# Side-chain swaps in a nanobody designed against teleost interleukin-8

Target, interleukin-8 from Teleostei: MCLKLESRVIPQNSLRSVEIFPKGSHCKNTEVIAGLVSGEKICLNPQTMWVKKLIRFIEKKEKMIRKA

Starting nanobody, numbered sequentially along the chain: QVQLVETGGGLVQPGGSLKLSCAASGSSISFYNMGWYRQAPGKQRELVATMDVLGGIYSEDSVKGRFTISRDNAKNTVYLQMNSLKPEDTAVYYCNAADFYPIFRDYWGQGTQVTVSS

In silico complex, binder last:
Amino acid sequence: MCLKLESRVIPQNSLRSVEIFPKGSHCKNTEVIAGLVSGEKICLNPQTMWVKKLIRFIEKKEKMIRKA
Amino acid sequence: QVQLVETGGGLVQPGGSLKLSCAASGSSISFYNMGWYRQAPGKQRELVATMDVLGGIYSEDSVKGRFTISRDNAKNTVYLQMNSLKPEDTAVYYCNAADFYPIFRDYWGQGTQVTVSS
């Protein structure tokens, strides 16, 4: 799915969505797709520290949503 | 799902300081990109400063070095420390909480008036 990865930190005011596609379903590698305020979708590099932190934040939020 | 209440506005002389508070209820501020915006009479609302869920901070050039955003997760409150205030800082200041997962949604407080005048 992802051909190019963005490693730079995305400015938060540009971020409108994040989708995570875990390794092992239809992909060899975890893919993280950010939707920007412009409507553009970009692939984030899951090996960068800021993206790892973003994934952990989303996982934490998913758990809170399910318990609610 | 989150309610925001701004306090701390008031009248202050040029060069003075104020600290605004945005008390949140209904949800933890740690789940939101938090921000301060302002709107002067007859002007469009403009971004002042933000703090994202990862702790990244942004401030507009016009307030950089003078205004500082911070938060206290235990009190579920976001702050804006405003120093070296100028008449052009006069505006209603609004707190914003932006949620980008699972869908984008944001929430606004009612605003607090800041007036910088002799």

All structures were predicted, and the binding outcomes were computed from their interfaces rather than measured.

## 1. Binder positions 54 and 100

The first variant changed leucine 54 to methionine and phenylalanine 100 to tryptophan. In the starting design, the current lead, Leu54 touched target Lys53 and Leu54, while Phe100 lay against target Leu15, Val18, Leu54 and Phe57. Predicted affinity decreased. Both replacements kept these contacts and Trp100 added target Ile58, so the contacts did not explain the loss.

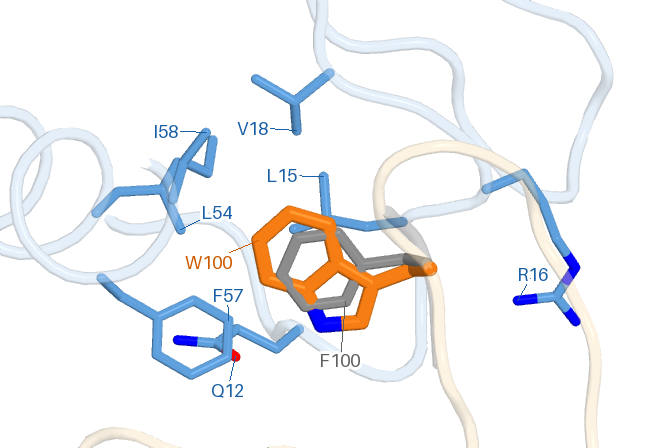
Phenylalanine 100 to tryptophan near target Leu15, Phe57 and Ile58, with the old side chain gray, the new one orange and target residues blue. Here and below, any dashes link polar atoms that lie close in one sampled model; only those that persist from model to model count as bonds in the text.

## 2. Binder positions 56 and 100

Glycine 56 to alanine, at a site without stable target contact, accompanied phenylalanine 100 to tyrosine on the hydrophobic patch. The nanobody ended up a weaker predicted binder than the current lead. Its placement was uncertain; a buried hydroxyl or a stiffer CDR2 loop could have been responsible.

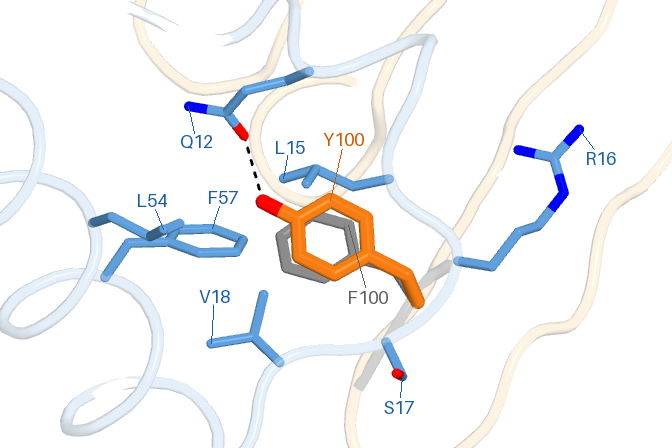
Phenylalanine 100 to tyrosine beside target Leu15, Val18 and Phe57.

## 3. Binder positions 52 and 100

Aspartate 52 to tryptophan replaced a neighbor of target Gln12, and phenylalanine 100 to leucine removed the ring from the hydrophobic patch. Computed target engagement was reduced. No reliable pose emerged, leaving crowding at 52 and underfilling at 100 as possible causes.

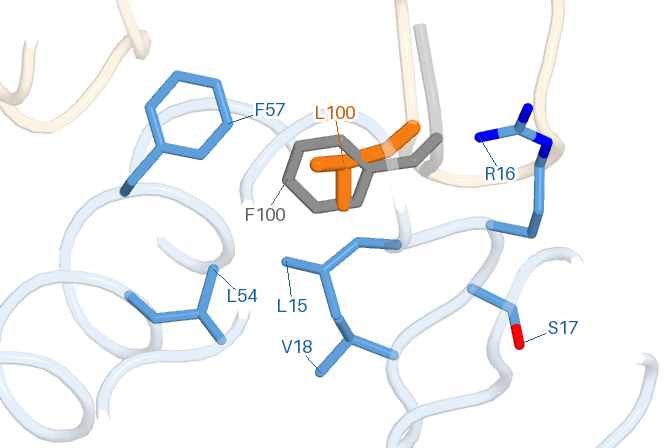
Phenylalanine 100 to leucine beside target Leu15, Val18 and Phe57.

## 4. Binder positions 54 and 99

The swaps were leucine 54 to isoleucine, beside target Lys53 and Leu54, and aspartate 99 to asparagine, at a salt bridge with target Lys61. Predicted affinity fell sharply against the current lead, and the binder could not be placed confidently. Neutral asparagine cannot form a salt bridge, although the altered shape at 54 may also have mattered.

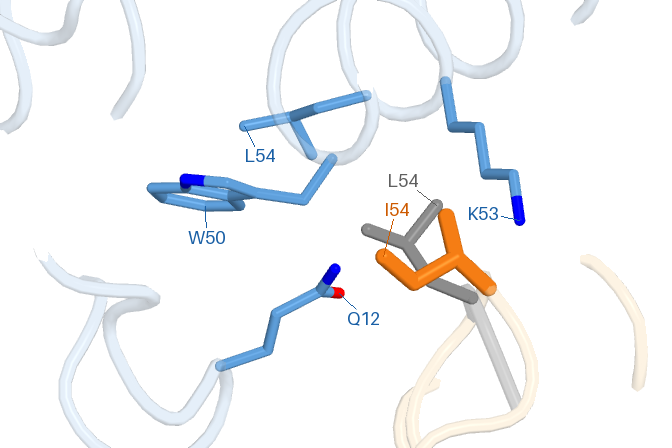
Leucine 54 to isoleucine near target Gln12, Lys53 and Leu54.

## 5. Binder positions 33, 52, 53 and 101

This variant combined asparagine 33 to glutamine, aspartate 52 to glycine, valine 53 to tryptophan and tyrosine 101 to glycine. Asn33 and Asp52 had touched target Gln12, and Val53 target Phe57. Tyr101 had rested on target Ile58 and hydrogen-bonded to target Lys61 and Glu62. The result was a much weaker predicted binder. The model gave no dependable pose, and no single swap could be blamed.

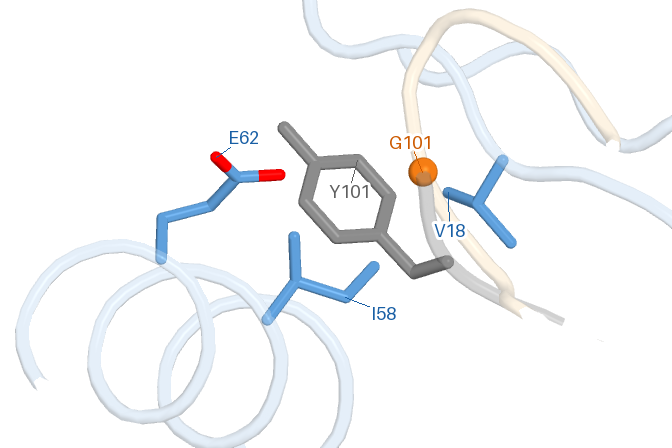
Tyrosine 101 to glycine near target Val18, Ile58 and Glu62.

## 6. Binder position 53

Valine 53 to glycine removed a side chain that leaned on target Phe57. Modelled engagement was greatly reduced, with no settled pose. Valine probably supplied useful nonpolar packing and restrained CDR2, neither of which glycine could do.

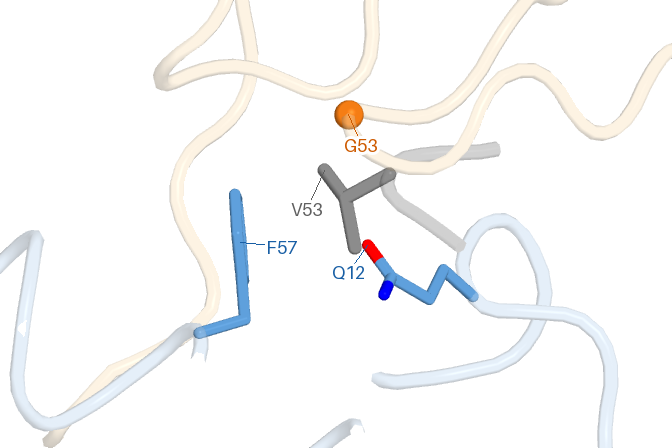
Valine 53 to glycine near target Gln12 and Phe57.

## 7. Binder position 52

Aspartate 52 to glutamate lengthened the acidic side chain next to target Gln12. Predicted affinity increased greatly, and this variant became the current lead.

Glu52 contacted target Pro11, Gln12 and Asn13, hydrogen-bonding to the backbone of the latter two and to the Asn13 side chain. Binder Thr50 gained a hydrogen bond to target Asn13, and the binder's Leu54 backbone gained one to target Gln12, while binder Phe31 left target Phe57. The extra methylene probably brought the carboxylate within reach of backbone NH groups, which are good partners for a negative charge.

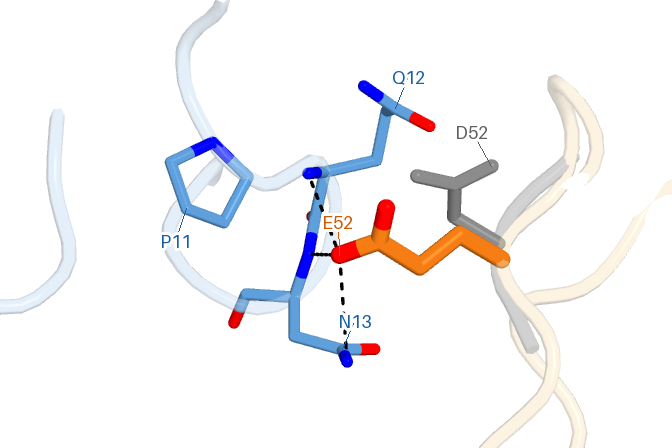
Aspartate 52 to glutamate beside target Pro11, Gln12 and Asn13.

## 8. Binder position 54

Leucine 54 to isoleucine was tested alone, where leucine touched target Gln12, Lys53 and Leu54. The nanobody came out a far weaker predicted binder than the current lead. Ile54 retained those contacts and added target Phe57, but despite new bonds to target Gln12, binder Thr50 lost its hydrogen bond to target Asn13 and Glu52 lost its bond to that residue's backbone. Branching closer to the main chain may have shifted CDR2.

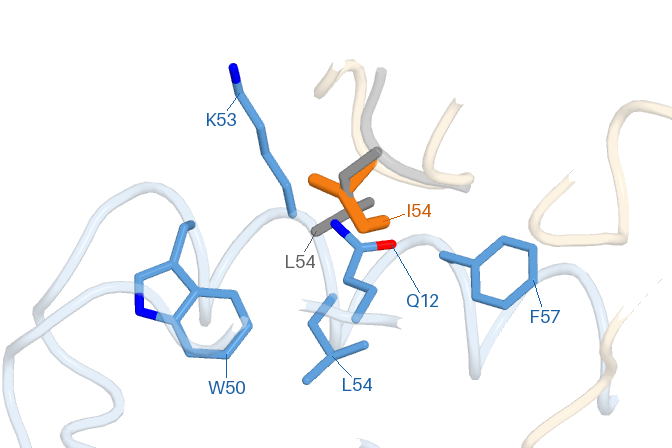
Leucine 54 to isoleucine among target Gln12, Lys53, Leu54 and Phe57.

## 9. Binder positions 31, 33, 100 and 104

The swaps were phenylalanine 31 to glycine, asparagine 33 to valine, phenylalanine 100 to leucine and phenylalanine 104 to serine. The old residues had respectively covered target Lys60, Lys61 and Met64, bonded to the target's Gln12 backbone, filled the hydrophobic patch and touched target Arg16. Computed engagement dropped steeply. Placement was unreliable, plausibly because so much aromatic surface had gone.

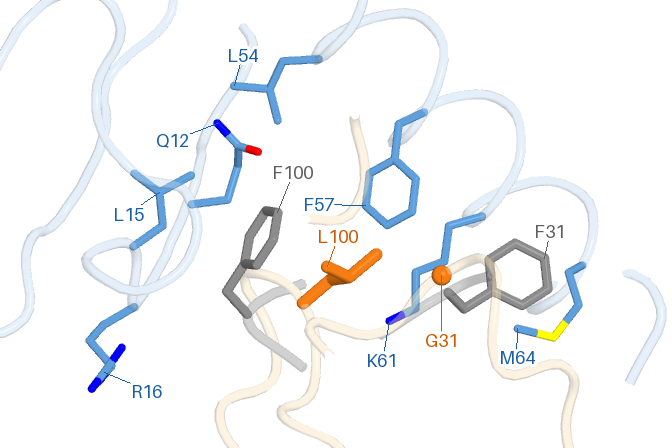
Phenylalanine 100 to leucine and phenylalanine 31 to glycine, overlaid on the earlier pose near target Leu15, Phe57 and Met64.

## 10. Binder position 101

Tyrosine 101 to aspartate replaced a ring that lay against target Val18, Ile58 and Glu62 and hydrogen-bonded to Glu62. Predicted affinity decreased markedly, and no credible pose remained. Aspartate probably sacrificed nonpolar packing while putting negative charge near the target's glutamate.

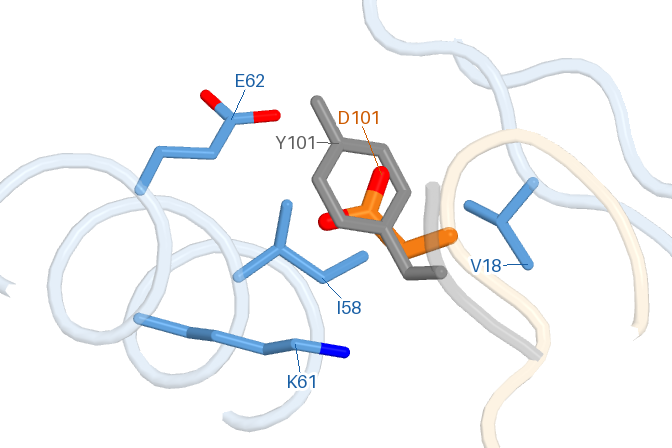
Tyrosine 101 to aspartate near target Ile58, Lys61 and Glu62.

## 11. Binder positions 52 and 53

Glutamate 52 to histidine altered the residue bonded to target Gln12 and Asn13, and valine 53 to tryptophan enlarged the one touching target Gln12 and Phe57. The variant ended up binding much more weakly in the prediction. Its pose was unresolved; loss of the carboxylate or crowding by the rings could have contributed.

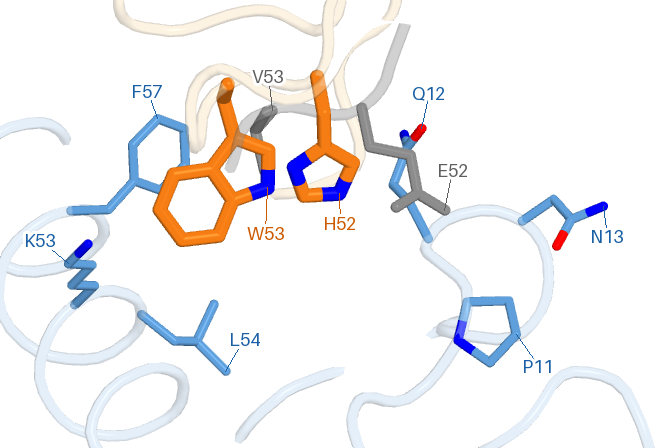
Glutamate 52 to histidine and valine 53 to tryptophan near target Gln12, Asn13 and Phe57.

## 12. Binder positions 30, 52, 99 and 100

Serine 30 to arginine, at a site grazing target Phe57, joined glutamate 52 to leucine, aspartate 99 to lysine and phenylalanine 100 to leucine. The last three had engaged the target's Pro11–Asn13 stretch, Lys61 and hydrophobic patch, respectively. Modelled engagement was reduced relative to the current lead.

The binder docked differently: Arg30 met target Ile65, Leu52 met target Ser14, Lys99 brushed target Glu62, and Leu100 bonded backbone to backbone with target Val18. These contacts apparently did not make up for the original anchors.

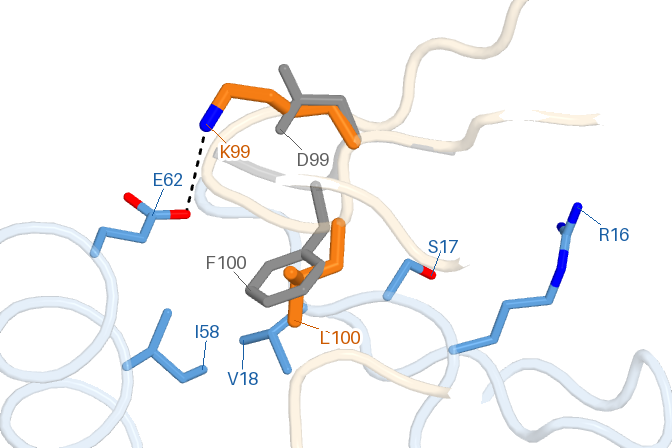
Phenylalanine 100 to leucine and aspartate 99 to lysine near target Val18 and Glu62, with the old binder overlaid on the new pose.

## 13. Binder positions 104 and 106

Phenylalanine 104 to tyrosine, against target Arg16, was paired with aspartate 106 to asparagine, which had no lasting target contact. Predicted affinity increased, and both swaps passed into the current lead.

Tyr104 touched target Val37 as well as Arg16, while Asn106 stayed off the interface. The binder's Phe31 backbone gained a hydrogen bond to target Lys61, and binder Tyr101 left target Val18. Tyrosine's longer reach may have helped, but an indirect effect of Asn106 could not be excluded.

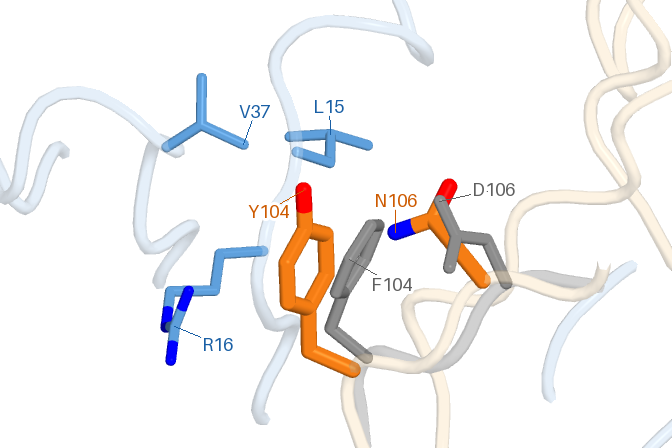
Phenylalanine 104 to tyrosine and aspartate 106 to asparagine, with target Leu15, Arg16 and Val37.

## 14. Binder position 31

Phenylalanine 31 to tryptophan enlarged the ring on target Lys60, Lys61 and Met64. The variant was predicted to bind about as well as the current lead, which was retained. Trp31 added target Phe57, but its backbone bond to Lys61 disappeared, as did several CDR2 hydrogen bonds to target Gln12 and Asn13. These changes may have cancelled out.

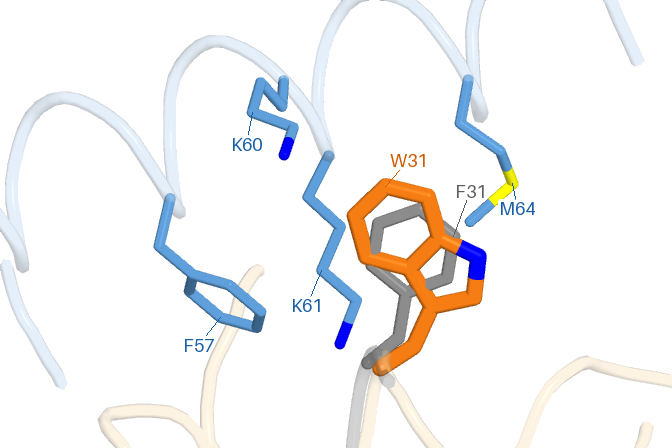
Phenylalanine 31 to tryptophan beside target Phe57, Lys60, Lys61 and Met64.

## 15. Binder positions 54 and 102

Leucine 54 to valine shortened the residue against target Gln12, Lys53 and Leu54, and proline 102 to asparagine replaced the one touching target Ile65. Computed engagement was strongly reduced, without a trustworthy pose. Valine branches like isoleucine and may have fitted poorly for the same reason, while losing proline could have loosened CDR3.

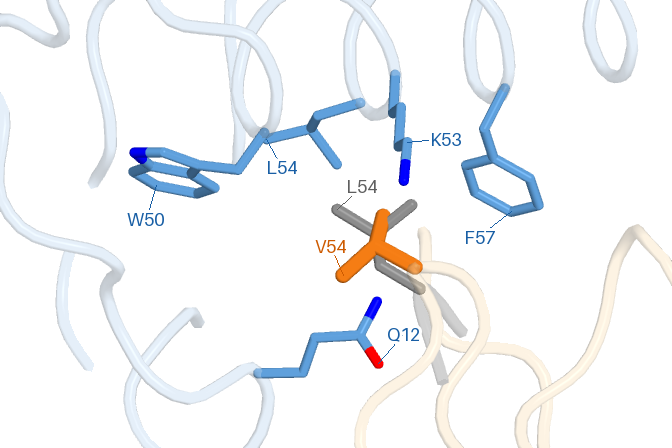
Leucine 54 to valine near target Gln12, Lys53 and Leu54.

## 16. Binder position 104

Tyrosine 104 to valine removed the ring spanning target Arg16 and Val37. Predicted affinity fell far below that of the current lead. Val104 reached only Arg16. Binder Glu52 gained a hydrogen bond to target Gln12, but binder Phe31, Asn33 and Thr50 lost bonds to the target, suggesting that the ring had helped seat the whole nanobody.

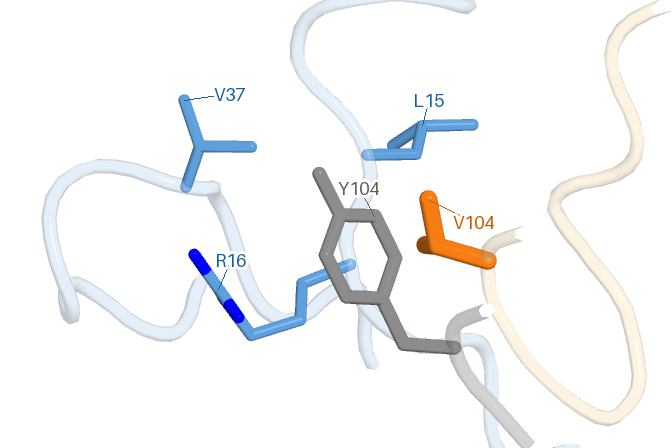
Tyrosine 104 to valine near target Leu15, Arg16 and Val37.

## 17. Binder positions 31, 99, 101 and 103

This variant combined phenylalanine 31 to tryptophan, aspartate 99 to glutamate, tyrosine 101 to phenylalanine and isoleucine 103 to lysine. Phe31, Asp99 and Tyr101 had all engaged target Lys61, with Tyr101 also bonded to target Glu62; Ile103 had no persistent contact. The nanobody ended up a stronger predicted binder and became the current lead, carrying all four swaps.

Trp31 added target Phe57, Glu99 preserved the salt bridge, and Phe101 lay against target Ile58, Lys61 and Glu62 without the hydroxyl bond. Lys103 stayed clear of the target, and binder Thr50 and Glu52 lost hydrogen bonds to the target's Asn13 side chain. A closer fit around Lys61 was plausible, but Trp31 alone had been neutral and no individual swap could be credited.

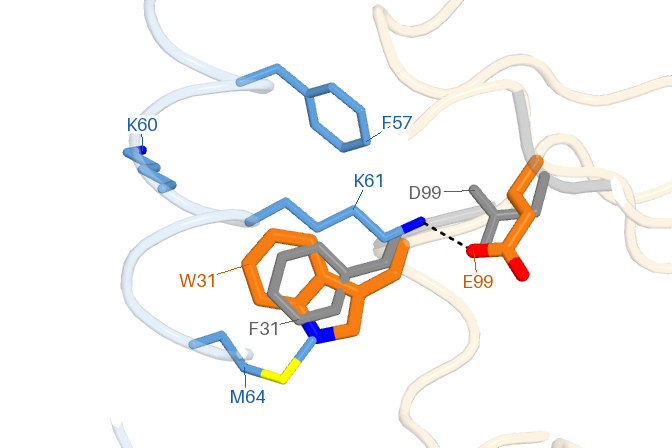
Phenylalanine 31 to tryptophan and aspartate 99 to glutamate beside target Phe57, Lys61 and Met64.

## 18. Binder positions 54, 58, 99 and 104

The swaps were leucine 54 to arginine, tyrosine 58 to arginine, glutamate 99 to tyrosine and tyrosine 104 to histidine. The old residues had respectively touched target Gln12, Lys53 and Leu54, skimmed target Pro11, paired with target Lys61, and spanned target Arg16 and Val37. Modelled engagement was greatly reduced, and the pose was indeterminate. Added positive charge near target Lys53 and removal of the salt bridge were possible causes.

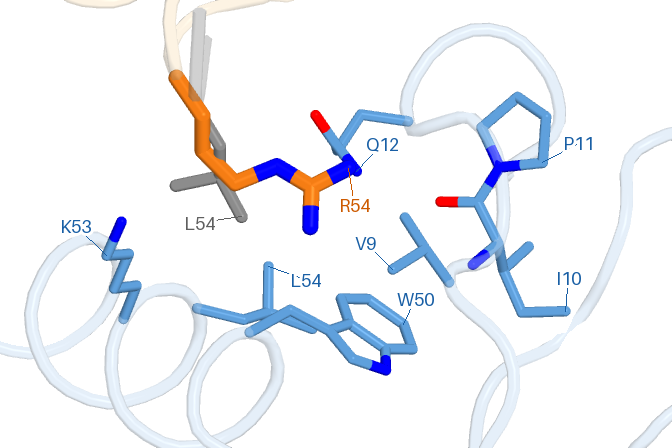
Leucine 54 to arginine, overlaid on the earlier pose near target Gln12, Lys53 and Leu54.

## Final design and target preferences

Variant 17 was the best overall, with a confidently modelled interface and much stronger predicted binding than the start. It carried Trp31, Glu52, Glu99, Phe101, Lys103, Tyr104 and Asn106.

Final sequence: QVQLVETGGGLVQPGGSLKLSCAASGSSISWYNMGWYRQAPGKQRELVATMEVLGGIYSEDSVKGRFTISRDNAKNTVYLQMNSLKPEDTAVYYCNAAEFFPKYRNYWGQGTQVTVSS

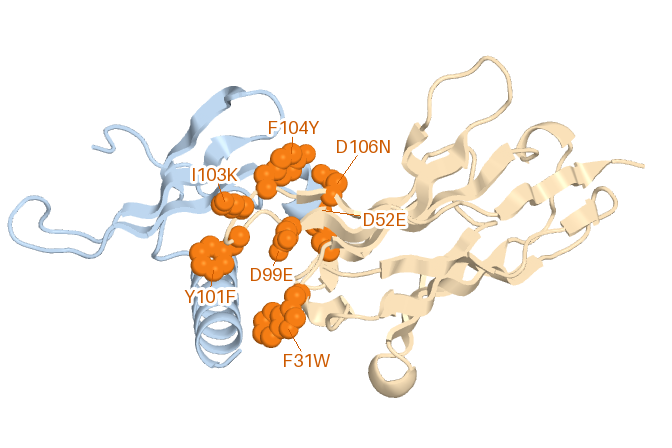
The final complex, with the target pale blue, the binder pale orange and side chains differing from the start as orange spheres.

The predictions favored glutamate at binder position 52, long enough to reach the target backbone at Gln12 and Asn13, with Asn33, Val53 and Leu54 alongside. They favored an acid at 99 opposite target Lys61, and aromatic rings on the surrounding surface: phenylalanine or tryptophan at 31 against target Lys60 and Met64, phenylalanine or tyrosine at 101 against target Ile58, and tyrosine at 104 across target Arg16 and Val37. Phenylalanine appeared best at 100, on the patch formed by target Leu15, Val18, Leu54 and Phe57, although its replacements were never tested alone.

The clearest things to avoid were glycine at binder position 53, isoleucine at 54, aspartate at 101 and valine at 104. Additional contacts did not guarantee better predicted binding, particularly when the hydrogen bonds to the target's Gln12–Asn13 backbone were disturbed.